The target is a nucleoside 2-deoxyribosyltransferase from Prevotellaceae, a type of enzyme that moves deoxyribose between nucleobases.

Target sequence: MKNKCYVSGPISGKGLNERRKAFKAAQVMLEAAGYEVVNPMENGLPSEASTNQHMKRDIQLLTECDAIFMMDKWNHSQGCYTEFMVATAIGCEIIFESNMSEIELGENKRFKTIFR

The site centres on a largely hydrophobic helical stretch of the target bearing Y81, T82, F84, M85, V86, T88 and A89. Around it lie the strand from E93 to F96, helical patches near A33 and I59, and the C-terminal loop.

The starting design is a 92-residue minibinder: MRKLSKEEYEKLKEEDPERAKAYEKLKKSFKQGDIMKKEAGKIFADMYPFVEGGDDEKAKEILKEYEVPPSLYKNFIIVFRDLIKQGKLKLN

In silico complex, binder last:
Amino acid sequence: MKNKCYVSGPISGKGLNERRKAFKAAQVMLEAAGYEVVNPMENGLPSEASTNQHMKRDIQLLTECDAIFMMDKWNHSQGCYTEFMVATAIGCEIIFESNMSEIELGENKRFKTIFR
Amino acid sequence: MRKLSKEEYEKLKEEDPERAKAYEKLKKSFKQGDIMKKEAGKIFADMYPFVEGGDDEKAKEILKEYEVPPSLYKNFIIVFRDLIKQGKLKLN
Repeated sequence: MKNKCYVSGPISGKGLNERRKAFKAAQVMLEAAGYEVVNPMENGLPSEASTNQHMKRDIQLLTECDAIFMMDKWNHSQGCYTEFMVATAIGCEIIFESNMSEIELGENKRFKTIFR
Repeated sequence: MRKLSKEEYEKLKEEDPERAKAYEKLKKSFKQGDIMKKEAGKIFADMYPFVEGGDDEKAKEILKEYEVPPSLYKNFIIVFRDLIKQGKLKLN
């Protein structure tokens, strides 16, 4: 029985140190809830590795998980959208850092409301 | 940990109250996650045969119908095709 959870969140657009702290905070909270956490900012690749190498490693790690945690502003990141789609396709449980109350789930349930 | 049933949650509260508190903080996102998972699943199911068959233009037409931003098309198709070839993504 596995409860492995991948942390998905934007890495660029803010200071790298602040991003590492945010991912660690998510990890600590998920561990307190009983998850085994996969943190992509600690994926084992050297800092000189290309963006493609990081994405490849991150996707492979995600395919081994049972859940994905979508950090705030994940919907501003193309990488996070890709991870979200993969997670849904492999049957992961989807967890959001904040409620998506800002997304109107009205009559139109098309993907556009998720991508705004 | 997957979403708990009512009985499972009550047992957790009794046996490990700190973990139950942490679970409570996550609980309210599960419903919204289920809704979005269902919607994303429709997109995956519709595009799957075209991604598997190498018909990128038809896959893009499917993504356009679901109003996926064009900037995401290549990433979705490339990543999904690779995972399908690895045997890590299947319809079912």

It meets the site mainly through its second and fourth helices. All structures and outcomes here are computed predictions, and none has been measured.

Candidate 1, E39Y+I43E+F76Y+K88R, ranks far lower than the start and cannot be placed reliably on the target. In the starting binder, I43 and F76 both lie against target M85, E39 meets target K109, and K88 hydrogen-bonds to target Q60 and T63. Bringing a charge and a hydroxyl near the nonpolar methionine may be costly, but the four swaps cannot be separated.

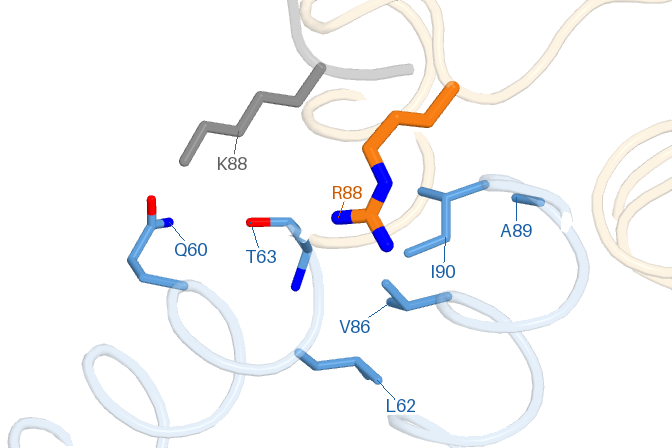
K88R near target Q60 and T63, with the variant laid onto the earlier pose, the old side chain gray, the new one orange and target residues blue. The close-ups each come from a single predicted structure, whose polar contacts are dashed; the text follows the consensus of the predictions, so the two can differ.

Candidate 2, F44E+D82T, is predicted to weaken binding. Binder F44 rests on target A89; the glutamate keeps that contact and adds a hydrogen bond to target T88, but binder A40 and I43 lose their hold on target M85. Binder position 82 gives up only a faint contact with target Q60. A carboxylate may suit this nonpolar patch poorly, even with a hydrogen bond.

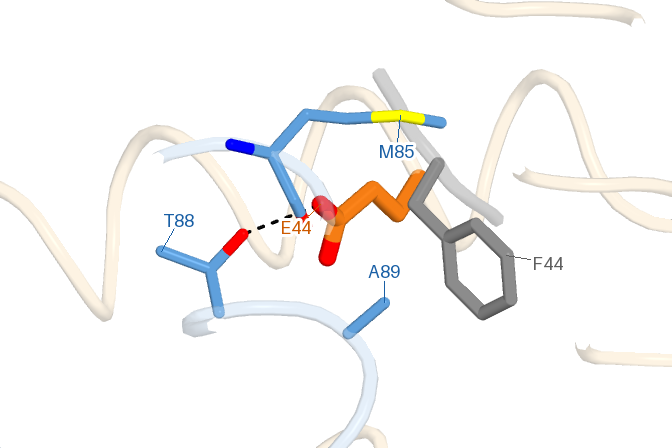
F44E beside target M85, T88 and A89.

Y23F+E39D+E65P+E67D, candidate 3, is a large predicted loss, with no dependable model of the complex. Binder Y23 and E65 have little or no contact beforehand, while E39 meets target K109 and E67 forms a salt bridge with target K112. Shorter acids may reach less well, and proline may disturb the binder's third helix, but the cause is unresolved.

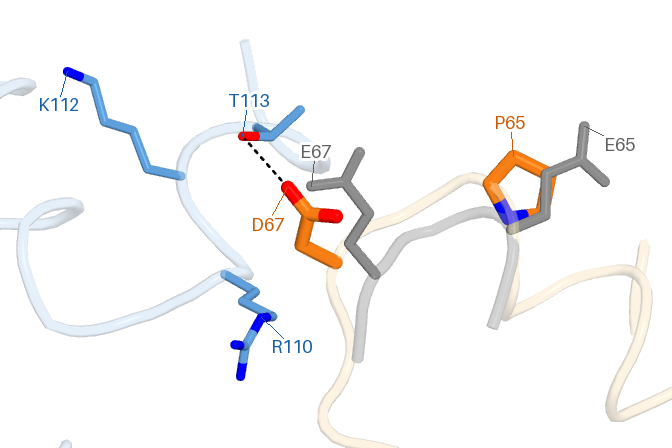
E67D and E65P with target R110, K112 and T113.

Candidate 4 carries K28L+E65L+P69Y+F76G and ranks worse. The ring of binder F76 spans target Y81, T82, M85 and F115, whereas glycine only grazes T82. Binder position 69 moves from target F115 to Y81, position 28 loosens from target N99, and position 65 stays clear. Removing the ring, and putting a flexible glycine in a helix, seems the likeliest cost.

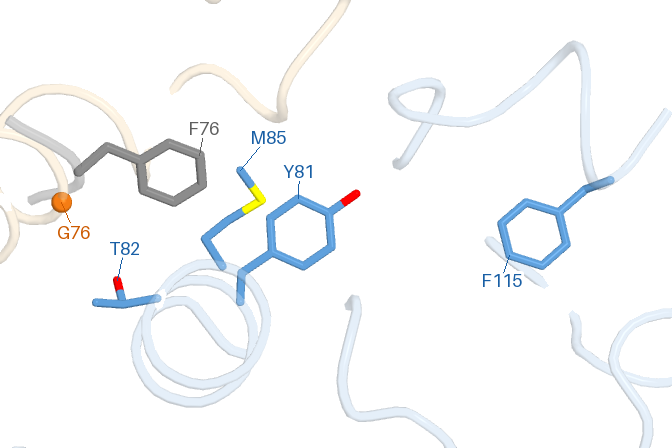
F76G among target Y81, T82, M85 and F115.

With F30Y+V79R, candidate 5 ranks far worse, and its position on the target is uncertain. Binder F30 originally leans on target I95, and binder V79 on target I59 and T82. Both swaps add polarity against an isoleucine, and a long, charged arginine could be especially hard to fit where a valine sits.

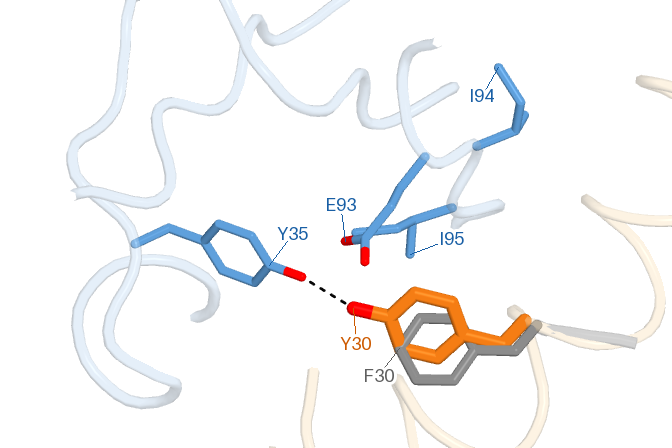
F30Y near target Y35, E93, I94 and I95.

Candidate 6, K28D+E39K, ranks level with the start and is not kept. Binder position 28 leaves target N99, and position 39 trades target K109 for F115. Binder M36 gains contact with target M100 and F115, while binder E67 loses its salt bridge to target K112. These peripheral contacts appear to be replaceable.

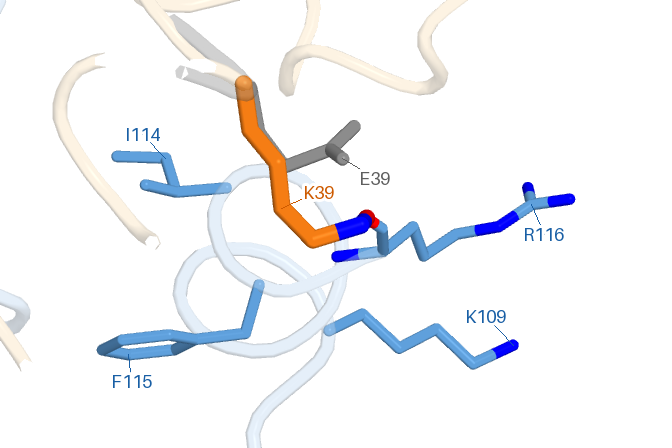
E39K with target K109, I114, F115 and R116.

R19Y+L89I gives candidate 7 a predicted loss. Binder R19 lies over target A33 and G34, but the tyrosine finds no lasting partner, and binder A22 comes away from target A32 and A33. Binder I89 keeps the leucine's contacts with target A89 and I90, which suggests that position 19 is the larger problem.

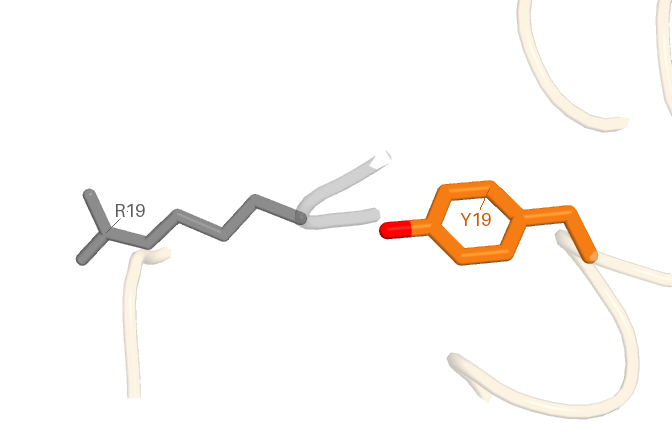
R19Y, with the old binder laid onto the new pose and no target residue near enough to draw.

Candidate 8, D34S+L72V, ranks much lower and yields no trustworthy bound structure. Removing binder D34 from beside target E93 should relieve a repulsion between like charges. However, binder L72 reaches target Q78, Y81 and F115, and valine is shorter and less suited to a helix, which may outweigh any relief.

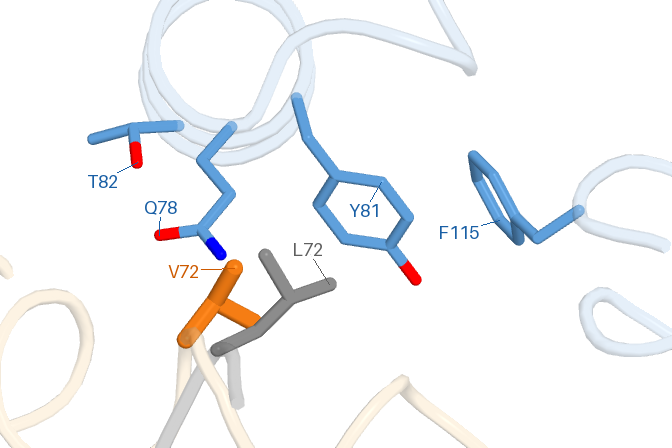
L72V facing target Q78, Y81, T82 and F115.

For candidate 9, K37L+V68I, binding is predicted to weaken sharply, with no clear docking arrangement. Binder K37 hydrogen-bonds to the backbone of target G91 and C92, just past the end of the central helix. Exposed carbonyls at a helix end suit a lysine, and a leucine side chain cannot bond to them. Enlarging binder V68 against target F111 and F115 looks milder, though it is not tested alone.

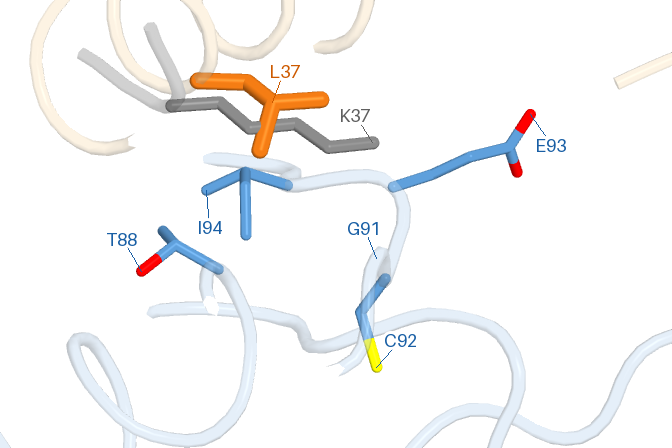
K37L near target T88, G91 and C92.

Candidate 10, Q32L+N75T+F80V+Q86R, also ranks far lower, leaving its contacts unknown. Beforehand, binder Q32 hydrogen-bonds to the backbone of target M100, and binder F80 covers target M85, V86 and A89; binder N75 and Q86 only brush the surface. The missing amide, the missing ring or both could matter.

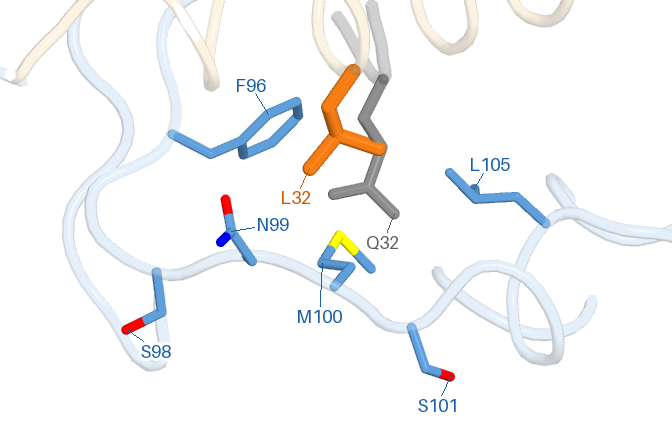
Q32L beside target F96, N99, M100 and L105.

L26N+F80V makes candidate 11 another large predicted loss, without a reliable placement. Binder L26 sits between target M29 and I95, nonpolar side chains that offer asparagine little to hydrogen-bond with. Alongside the smaller side chain at binder position 80, this probably erodes the hydrophobic contact of both interface helices at once.

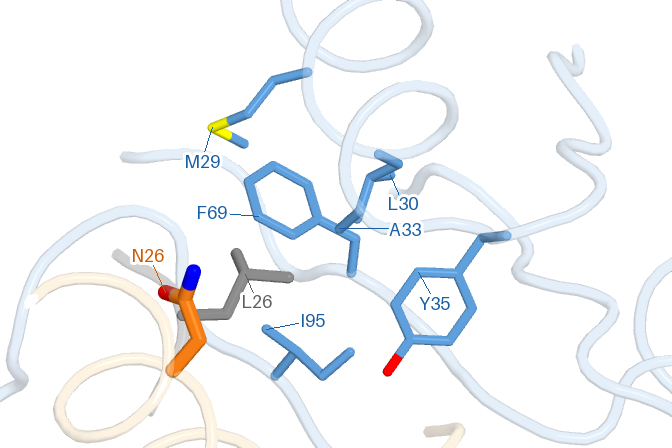
L26N near target M29, L30 and I95, with the variant laid onto the earlier pose.

Candidate 12, I43W+F80V, ranks about the same as the start, which remains the best design so far. The binder shifts, and its V80 falls out of contact. Binder W43 meets target M85 and A89, where I43 met M85 and F111, and hydrogen-bonds to target T88. The tryptophan may compensate by covering surface that the phenylalanine vacates, so F80V does not always bring a loss.

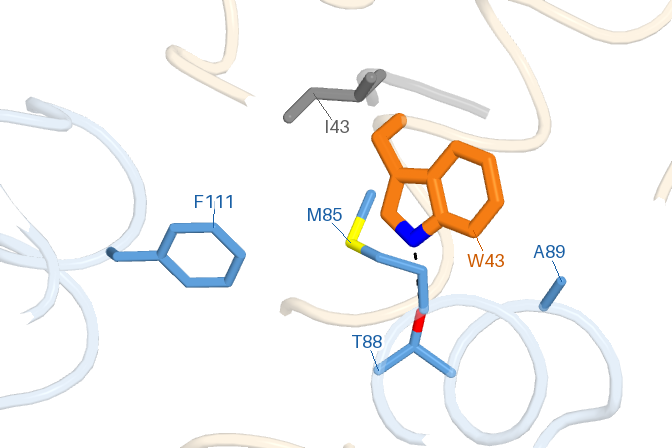
I43W with target M85, T88, A89 and F111.

Candidate 13, K3R+I43V, ranks higher and becomes the best design so far. Binder K3 hardly reaches target E93, but arginine lies against it and forms a salt bridge. Binder V43 keeps the isoleucine's contacts with target M85 and F111, and binder R19 gains a hydrogen bond to the backbone of target A32. The new charge pair is a plausible reason, although neither swap is isolated. Both carry forward.

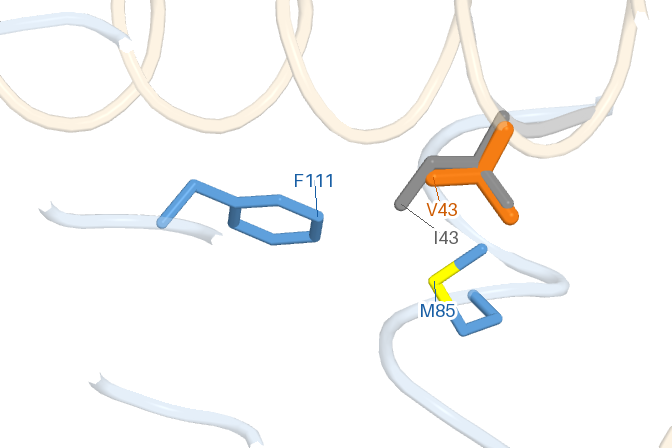
I43V beside target M85 and F111.

Against that design, candidate 14, R19K+Q32F+S71P+L72K, ranks far worse and has no well-defined complex. Binder R19, Q32 and S71 had supplied hydrogen bonds to target A32, M100 and Q78, respectively. Phenylalanine and proline side chains cannot make such bonds, and L72K brings a charge toward target Y81 and F115, so several causes are possible.

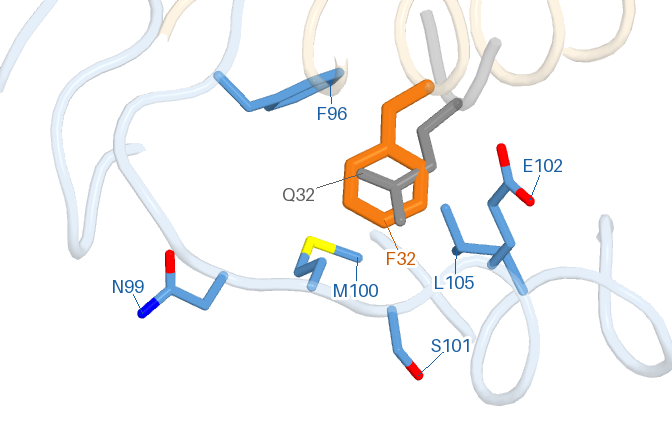
Q32F near target F96, N99, M100 and L105.

Candidate 15, E39D+L72M+L83Y+L89I, is predicted to weaken binding greatly, and its bound geometry is unclear. Binder L83 fits among target I59, T63 and V86, where tyrosine may be too bulky. The other two leucines also make hydrophobic contacts, while binder E39 is marginal here. Side-chain shape may matter as well as hydrophobicity.

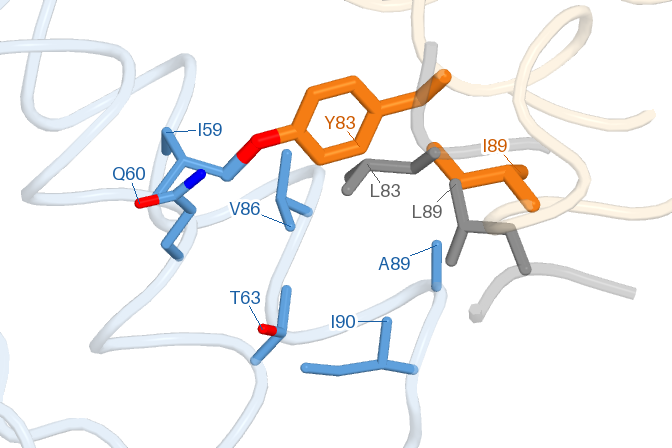
L83Y and L89I with target I59, T63, V86, A89 and I90.

Candidate 16, R2G+R19Q+G41Q+N75Q, is a predicted gain. Binder G41 makes no lasting contact, whereas Q41 hydrogen-bonds to the backbone of target T88. Binder Q75, one carbon longer than asparagine, turns a glancing contact with target T82 into a hydrogen bond. Binder Q19 stays on target A33 and G34 without the arginine's hydrogen bond, G2 only skims the target, and binder Y23 now meets target Y35. The added bonds along the central helix may explain the gain, and all four swaps enter the best design so far.

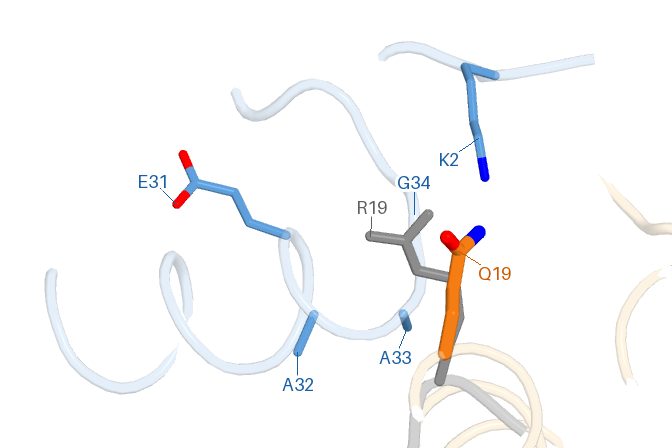
R19Q near target A32, A33 and G34.

Built on this, candidate 17, Q19F+Q32N+K37S+S71P, ranks far lower and settles into no convincing position. Shortening binder Q32 and K37 probably puts the backbone of target M100, G91 and C92 out of reach. Proline also removes the hydroxyl that bonds to target Q78, and a ring at binder position 19 may fit poorly by target A33.

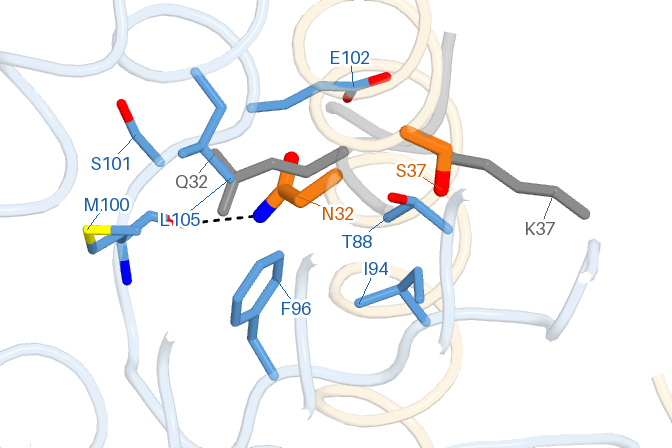
Q32N and K37S with target T88, I94, F96 and M100.

E39K+F44Q+V68T+S71T leaves candidate 18 essentially unchanged in rank, and it is not adopted. Binder Q44 keeps contact with target A89 and hydrogen-bonds to target T88 and the M85 backbone. In exchange, binder A40 and V43 leave target M85, binder position 39 leaves target K109, and binder T71 lacks the bond to target Q78. Binder position 68 stays marginal. A neutral amide may suit position 44 better than the earlier glutamate, though the accompanying swaps differ.

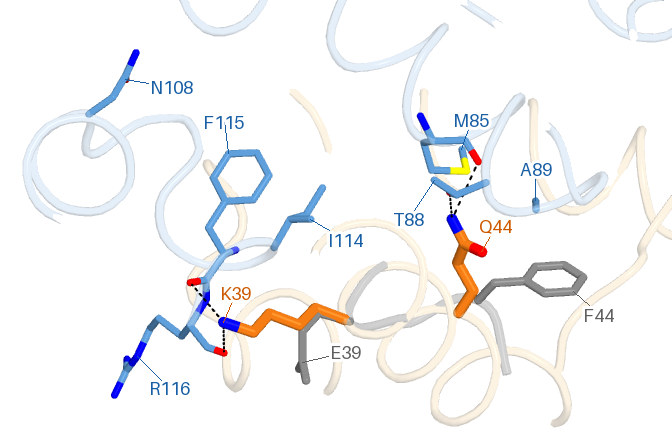
F44Q and E39K with target M85, T88, A89 and F115.

Candidate 19, M1S+A22F+V43W+Q86T, ranks much worse, with no credible bound arrangement. Binder A22 sits against target A32 and A33, probably leaving little room for a ring, while binder M1 and Q86 are peripheral. Tryptophan at binder position 43 was tolerated alongside V80, but here it may compete with F80 for the space over target M85.

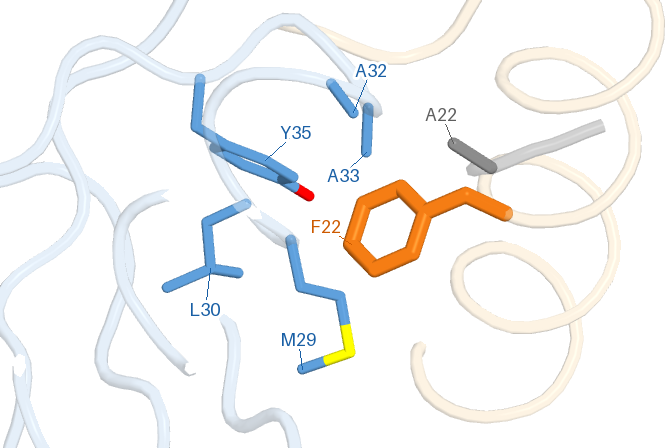
A22F near target M29, A32 and A33, with the variant laid onto the earlier pose.

The overall best is candidate 16, which differs from the start by R2G+K3R+R19Q+G41Q+I43V+N75Q. It ranks far higher than the start, and its interface is predicted with confidence.

Final sequence: MGRLSKEEYEKLKEEDPEQAKAYEKLKKSFKQGDIMKKEAQKVFADMYPFVEGGDDEKAKEILKEYEVPPSLYKQFIIVFRDLIKQGKLKLN

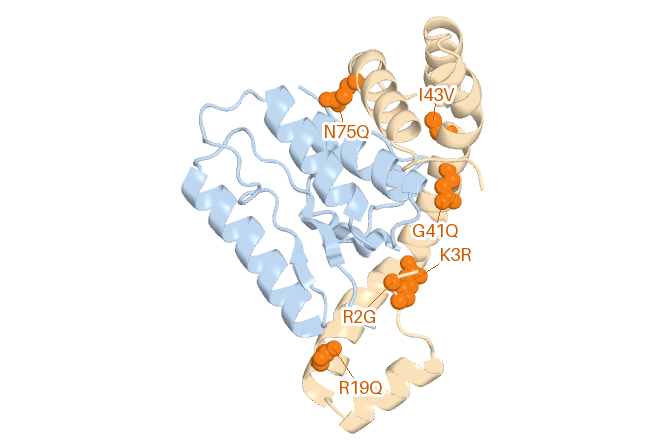
The whole final complex, with the target pale blue, the binder pale orange and side chains that differ from the start as orange spheres.

The predictions favor a binder that covers the target's central helix with well-fitted nonpolar side chains. Binder A40, V43, F76 and F80 surround target M85, with M36 on target F84 and F96, L72 on target Y81, and L83 on target V86. Binder L26 and F30 extend this surface onto target I95.

Around that core, they favor polar groups that reach a specific partner. Binder Q32, K37 and Q41 bond to the target backbone, S71 and Q75 bond to target Q78 and T82, and R3 pairs with target E93. Binder positions 28 and 39 appear more tolerant, even of reversed charge.

Because the swaps come in groups, each single-position lesson is an inference. The predictions argue against charge in the hydrophobic core, stripping large nonpolar side chains without compensation, removing or shortening the polar side chains at binder positions 32 and 37, aromatic rings at positions 19, 22 and 83, and new prolines in the binder's helices.